# Substitutions in a minibinder against a Faustovirus MORN repeat protein

The target is the MORN repeat-containing protein from Faustovirus: MSFEVLPDEMIVEMMWLVPRAYGHLSQLNKRCKGIVAPHLEWAKTASCAKVTAENIEYWVLPNGQRHGKYKSYFDTGDLGYEATYVDGMKHGNSVAWDKSGHLCYKFQWVNNEFHGENITYLFDGATVITRYNRGKCIEVIQI

The starting minibinder is: MKELRKLLKDIKKDPKAPGVMESMLRAFRAKLEELKENGGSMEAVDEAPEIAAEMEDAVYGKDDNQ

The two are predicted to dock like this:
């Protein structure tokens, strides 16, 4: 019995049971590709393996690329750094804290380039805010 | 920016040295505070986060697109 005779929901259910099947289903034919395509982000997350080392943890796709949250901890166990990766590239935020738990900076990324607002929290309580478009600083909002 | 670039070079030599994260945070924030006090240009205020990003890559590792 070919996949052409199965209902759409059974094809999705097969993907849920075996997340790594997403790649095969997406390449079989146009119908299967259309059925599984809306679940791409879920399938990537479900296929990731967690890597844990002293004071760091992150997730990797089957091809070894980082995908999802990267976290680094101080030796106290407190979170010190967090970044979001999509297909091996920074995409979303990278955020750093001091040992007291106060934000030190928050950078915004699209595909390893600054994009959006970069905020740095200074020792005197002031902030520096710069805005980027595709890696290029276009505005200093606050010094 | 010599201070940040020197720190970046030191970090690349030993990215797992104790206190590297604290050193990075302190140096980056201090440079921006200096630029704020001295009325730094857009180019100067931009360069510091770029160096900080290179420090992030050195400390927290690299991926396939680096």
């Amino acid at each position: 019995m070919s996949f052409e005779v199965l209902p759409d929901e059974m094809i999705v259910e097969m993907m849920w049971l075996v997340p790594r099947a997403y790649g095969h289903l997406s390449q079989l034919n146009k119908r299967c590709k259309g059925i599984v395509a809306p679940h791409l982000e879920w399938a990537k997350t479900a296929s990731c393996a967690k890597v844990t080392a002293e004071n760091i943890e992150y997730w990797v796709l089957p091809n070894g690329q980082r995908h999802g949250k990267y976290k680094s901890y101080f030796d106290t166990g407190d979170l010190g750094y967090e970044a979001t990766y999509v297909d091996g590239m920074k995409h979303g935020n990278s955020v750093a804290w001091d040992k007291s738990g106060h934000l030190c900076y928050k950078f915004q990324w699209v595909n390893n380039e600054f994009h959006g607002e970069n905020i740095t929290y200074l020792f005197d309580g002031a902030t520096v805010i710069t805005r980027y478009n595709r890696g290029k600083c276009i505005e200093v909002i606050q010094i | 920016m010599k201070e940040l670039r020197k720190l970046l070079k030191d970090i690349k030599k030993d990215p797992k040295a104790p206190g590297v994260m604290e050193s990075m945070l302190r140096a980056f924030r201090a440079k921006l505070e200096e630029l704020k006090e001295n009325g730094g240009s857009m180019e100067a205020v931009d360069e510091a986060p770029e160096i900080a990003a290179e420090m992030e890559d050195a400390v927290y590792g690299k991926d396939d697109n680096q």

All structures and binding changes here are computed predictions, not measurements.

## The two contact helices

The first step changes K to F at position 36, in binder helix 2, and E to T at position 56, in helix 3. K36 lies against target L122, A126 and I143 and forms a salt bridge with D124. E56 pairs with target K90 and hydrogen-bonds to Y81, S94 and Y105.

The prediction flags a large possible affinity loss. The variant has no reliable placement, perhaps because neither new side chain can form a salt bridge. The starting design remains the parent sequence, the best so far and the base for the next step.

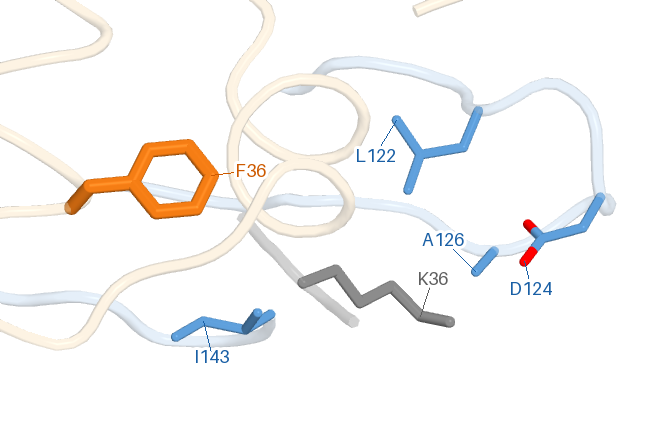
K to F at position 36, overlaid on the parent's pose, with the old side chain gray, the new one orange and target L122, D124, A126 and I143 blue. Here and below, any dashes link polar atoms that lie close in one sampled model; the discussion ignores those that don't recur across predictions.

Next come L to F at position 25 and L to K at position 32, both in helix 2. L25 touches target C104 and Y105, while L32 touches target T120 and V128.

Owing to this pair, the complex is predicted to weaken sharply, and the parent sequence stays. No trustworthy bound structure emerges. Burying a charge beside target V128 is a plausible cause, though the substitutions are not separated.

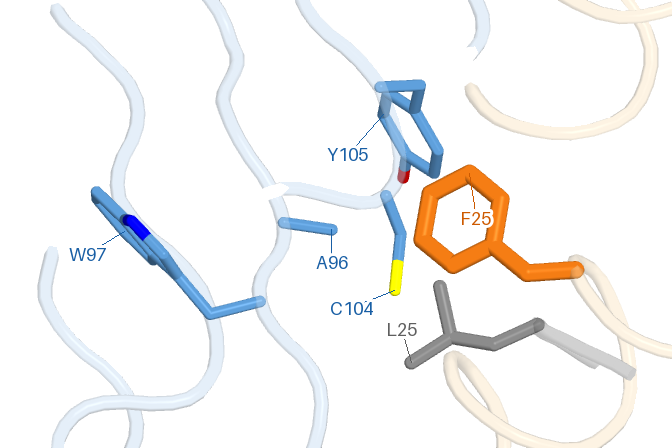
L to F at position 25, overlaid on the parent's pose near target A96, W97, C104 and Y105.

This step makes F to Y at position 28 and E to D at position 50. F28, in helix 2, rests on target Y105, F107 and T120; E50, in helix 3, rests on target F114.

The computed effect on binding is strongly detrimental, so both are dropped. The binder cannot be placed with confidence. An added hydroxyl may suit the aromatic patch poorly, or the shorter aspartate may lose packing.

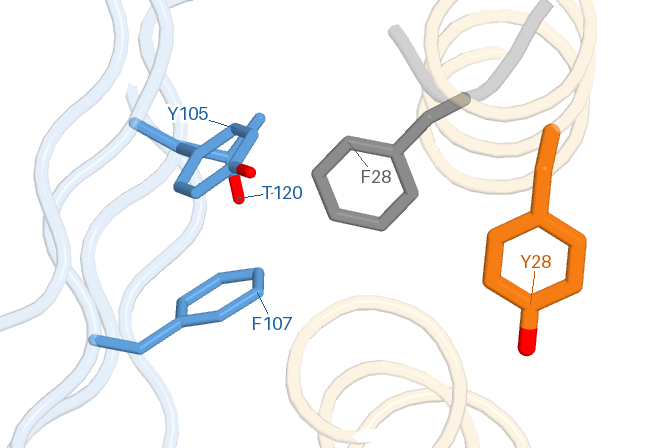
F to Y at position 28, overlaid on the parent's pose near target Y105, F107 and T120.

Y to F at position 60 removes a hydroxyl at the end of helix 3. Y60 sits against target Y70, S72 and Y81, with backbone hydrogen bonds to R66 and Y70.

The substitution is flagged as a predicted no-op for affinity and is not kept. F60 preserves the packing and the bond to target R66, but not the bond to Y70, while binder R29 gains a salt bridge with target D98. The hydroxyl appears dispensable.

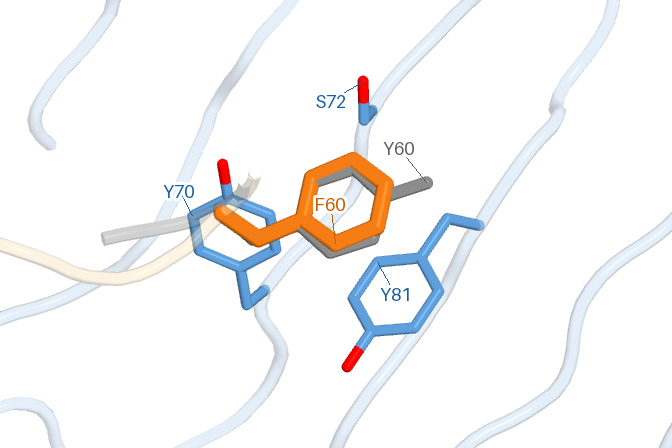
Y to F at position 60, with target Y70, S72 and Y81.

E to P at position 33 comes with E to P at position 56. E33, in helix 2, lies near the like-charged target D124, and E56 holds its polar network around target K90.

With these prolines, the modelled complex weakens greatly, and neither is retained. Its geometry is uncertain. Proline lacks the backbone NH that helices rely on, so either helix may be distorted.

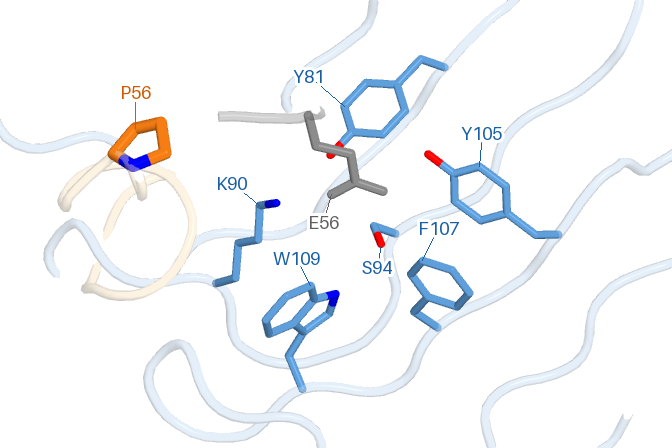
E to P at position 56, overlaid on the parent's pose near target Y81, K90, S94 and Y105.

## Charged loops of the target

The next step combines E to Q at position 33 with K to N at position 62. E33 faces target D124, whereas K62, in the binder's tail, has no lasting partner.

The predicted effect on binding is favorable, and this becomes the parent sequence. Q33 touches target L122 and hydrogen-bonds to D124 and the F123 backbone. N62 hydrogen-bonds to target R66, although binder E37 now sits near the like charge of target D124. The new bonds may help, but neither substitution can be credited alone.

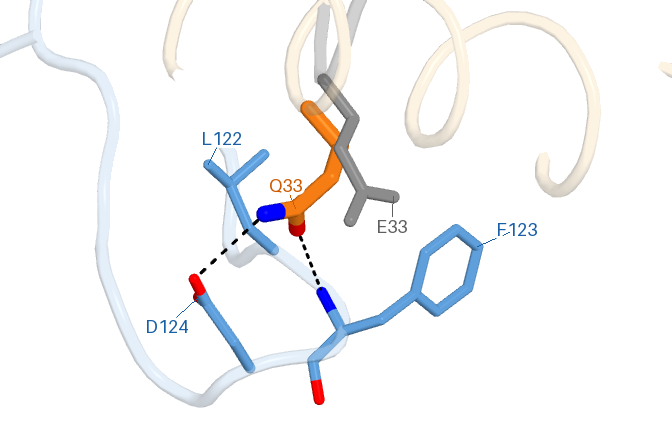
E to Q at position 33, with target L122, F123 and D124.

E to K at position 56 reverses the charge of the residue that bonds to target Y81, K90, S94 and Y105.

The prediction flags a steep possible loss of affinity, so E56 stays. No dependable pose is found. Lysine probably repels target K90 and cannot accept hydrogen bonds from the surrounding hydroxyls. Losing this network also fits the earlier threonine and proline results.

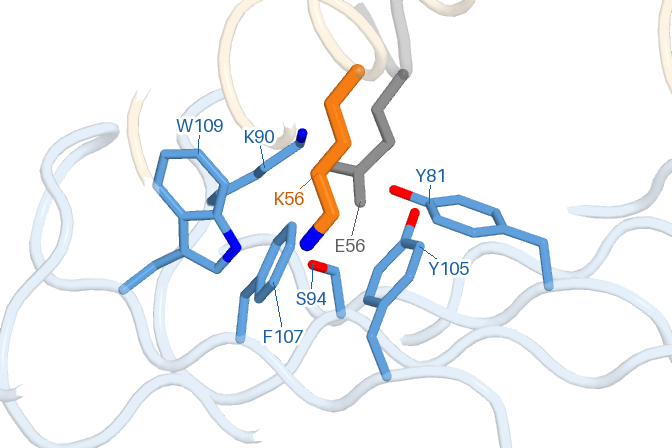
E to K at position 56, overlaid on the parent's pose near target Y81, K90, S94 and Y105.

## Helix 2 across the target's strands

L to M at position 32 replaces a leucine that, in the current parent sequence, touches only target T120.

Owing to this substitution, the complex is expected to strengthen, and M32 is carried forward. It reaches target V128 as well as T120, suggesting that a flexible, unbranched nonpolar chain fits better. Elsewhere, binder M21, M42 and D46 gain packing with target F74, E139 and Y132 respectively, while binder M24 leaves target Y105.

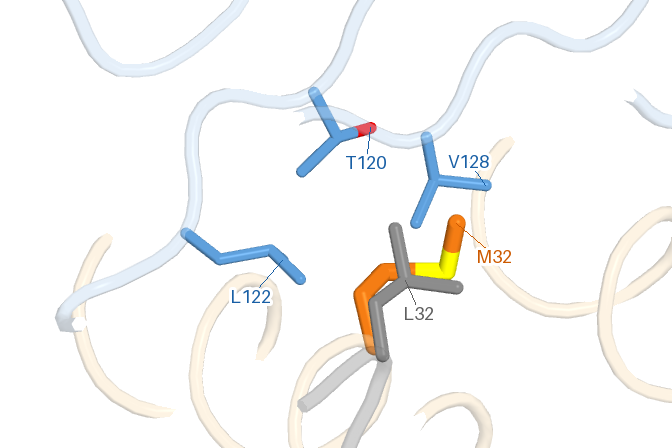
L to M at position 32, with target T120, L122 and V128.

L to F at position 25 returns, now with E to Q at position 50. L25 contacts target C104 and Y105, and E50 contacts target F114.

The modelled effect on binding is favorable, and both join the parent sequence. F25 keeps leucine's partners and adds target F74, G80, A96 and W97, while Q50 stays on target F114. Binder M21 gains target S72 and Y73, though links from binder R29 to target D98 and binder E56 to target S94 lapse. Broader packing or the removed charge could be responsible. The result also points to lysine at position 32 as the earlier problem.

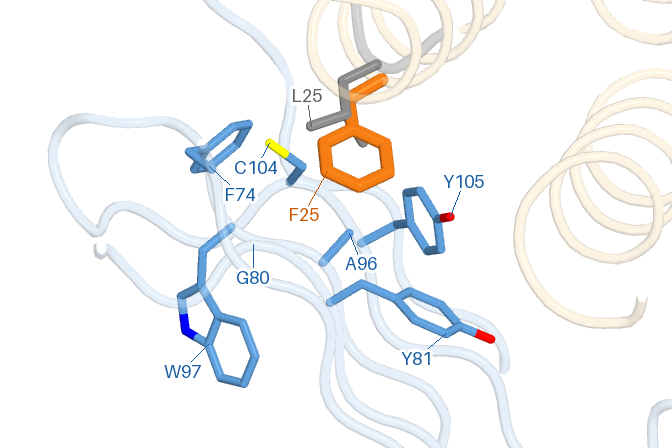
L to F at position 25, with target F74, G80, A96, W97, C104 and Y105.

F to W at position 25 is paired with M to F at position 32. F25 spans the patch between target F74 and Y105, and M32 covers target T120 and V128.

The pair is flagged for a large predicted affinity loss and is discarded. W25 retains only target C104, and binder M21 loses target S72 and Y73, whereas F32 keeps methionine's partners. Tryptophan may be too bulky, though F32 could contribute.

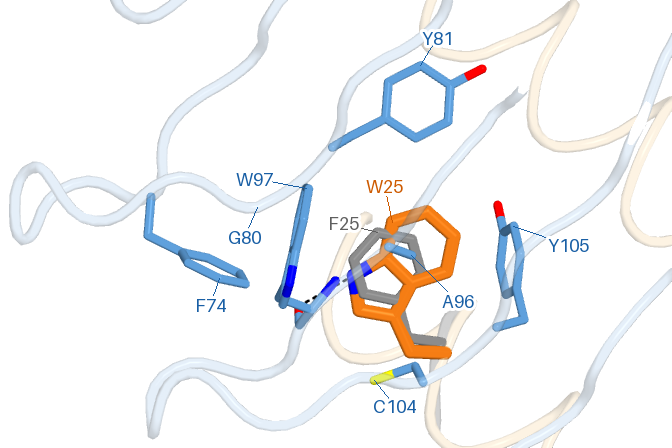
F to W at position 25, with target F74, G80, A96, W97, C104 and Y105.

## The binder's tail and the nearby aromatic surface

N to K at position 65 alters a tail residue that only grazes target G64.

With this substitution, the predicted complex holds about as before, and the parent sequence is unchanged. K65 finds no persistent partner, so this position probably matters little.

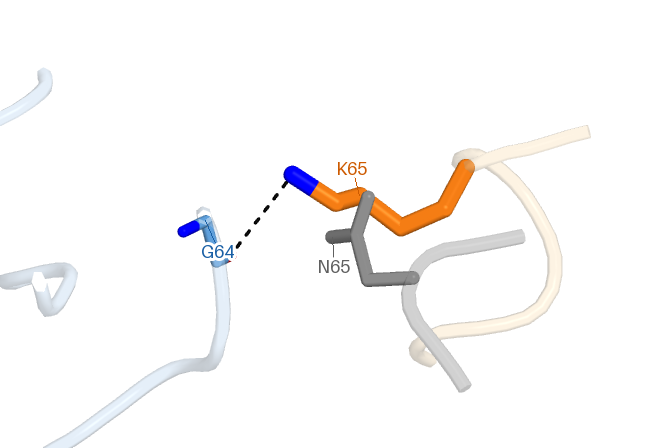
N to K at position 65 near target G64, with the old binder overlaid on the new pose.

This step makes M to V at position 21 and Y to M at position 60. M21, in helix 2, meets target S72, Y73 and F74, while Y60 meets target Y70, S72 and Y81.

The computed effect on binding is neutral, and neither is adopted. V21 merely brushes target F74, and M60 loses target S72 but keeps Y70, Y81 and the backbone bond to R66. Binder R29 regains target D98, which may offset the thinner packing.

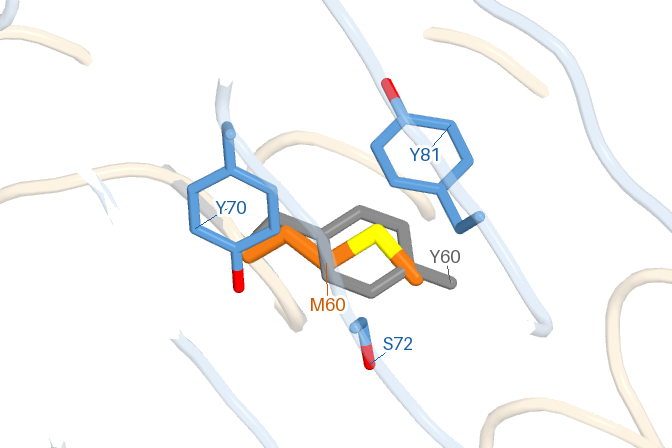
Y to M at position 60, with target Y70, S72 and Y81.

F to V at position 25 accompanies N to L at position 62. F25 covers its broad patch, while N62 now only skims target R66.

The prediction flags a possible no-op for affinity, leaving the parent sequence in place. V25 touches just target C104, and L62 brushes target R66 and G88. Binder M21 gains target G80, and binder Q33 and E56 add hydrogen bonds. These shifts may compensate, but the ring at position 25 does not seem essential.

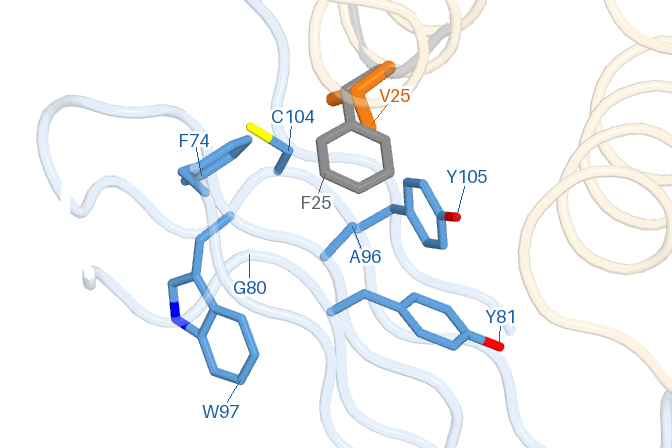
F to V at position 25, with target F74, G80, A96, W97, C104 and Y105.

## Along helix 3

A to P at position 53 is tried with Y to Q at position 60. A53 nestles against target W109 and F114, and Y60 against target Y70, S72 and Y81.

Owing to these substitutions, the complex is predicted to weaken severely, and both are dropped. There is no credible pose to inspect. A mid-helix proline may bend helix 3, and polar glutamine may pack poorly between the target's tyrosines.

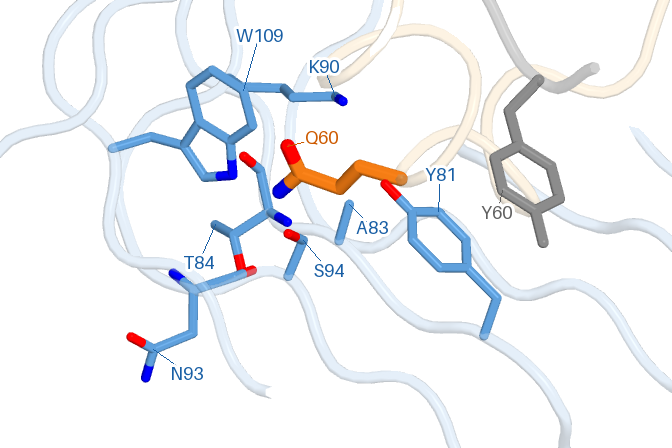
Y to Q at position 60, overlaid on the parent's pose, with target Y81, A83, T84, K90, N93, S94 and W109.

The next step combines P to N at position 49, Y to F at position 60 and G to D at position 61. P49 lies on target F107 and F114, Y60 on target Y70, S72 and Y81, and G61, just past the helix, grazes target R66.

The expected effect on binding is favorable, and all three enter the parent sequence. N49 leaves target F107, keeps F114 and hydrogen-bonds to T130 and Y132. F60 packs as before, D61 only brushes target R66 and Y85, and binder R29 regains target D98. Since F60 alone was neutral earlier, N49 is the likeliest contributor, though it is not isolated.

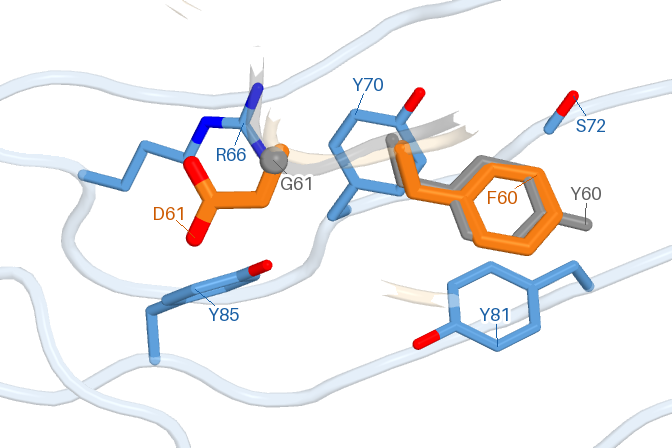
Y to F at position 60 and G to D at position 61, with target R66, Y70, S72, Y81 and Y85.

## The loop around target D124

Q to E at position 33 restores the original charge. Q33 touches target L122 and hydrogen-bonds to D124 and the F123 backbone.

The reversal is flagged as a predicted no-op for affinity, so Q33 stays. E33 loses those bonds, rests on target F123 and sits near the negative D124. The contacts do not explain this tolerance, which cautions against crediting glutamine for the earlier gain.

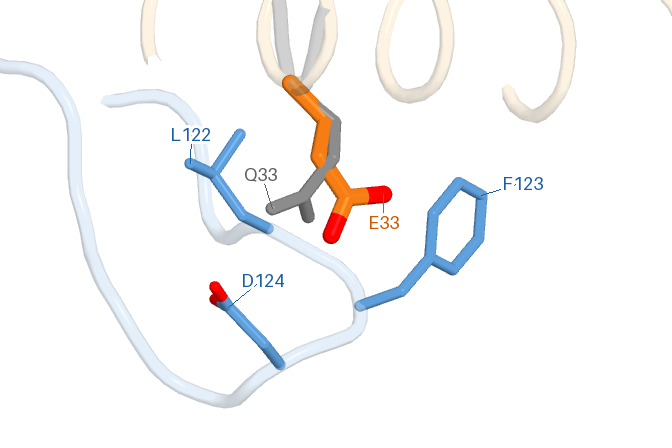
Q to E at position 33, with target L122, F123 and D124.

## The whole interface

The best design, with a confidently modelled interface and far better predicted binding than the start, is: MKELRKLLKDIKKDPKAPGVMESMFRAFRAKMQELKENGGSMEAVDEANQIAAEMEDAVFDNDDNQ

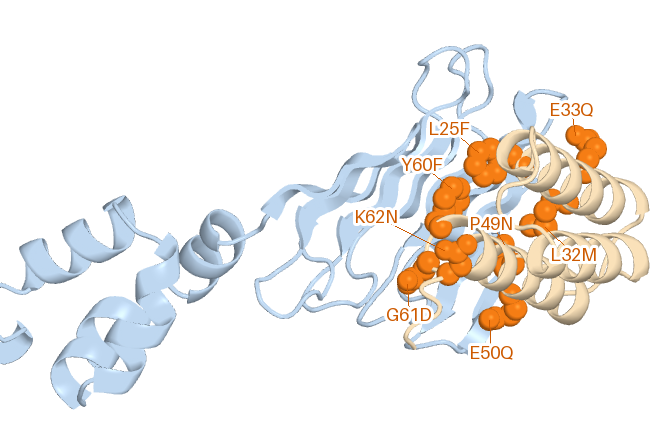
The final complex, with the target pale blue, the binder pale orange and side chains that differ from the start as orange spheres.

The predictions favor two helices laying nonpolar side chains across the target's strands, supported by polar anchors. The clearest requirement is glutamate at binder position 56, facing target K90 and its neighboring hydroxyls. Methionine at position 32 gives the only gain traced to a single substitution. Binder F28, K36 and A53 are worth preserving, although each was changed only in a pair.

Binder F25 with Q50, Q33 with N62, and N49 with F60 and D61 are favored as groups. Positions 25 and 60 accept several hydrophobic side chains, position 33 takes glutamine or glutamate, and the tail appears permissive. The predictions argue against replacing binder E56, and more tentatively against lysine at 32, tryptophan at 25, tyrosine at 28 and new prolines within either contact helix.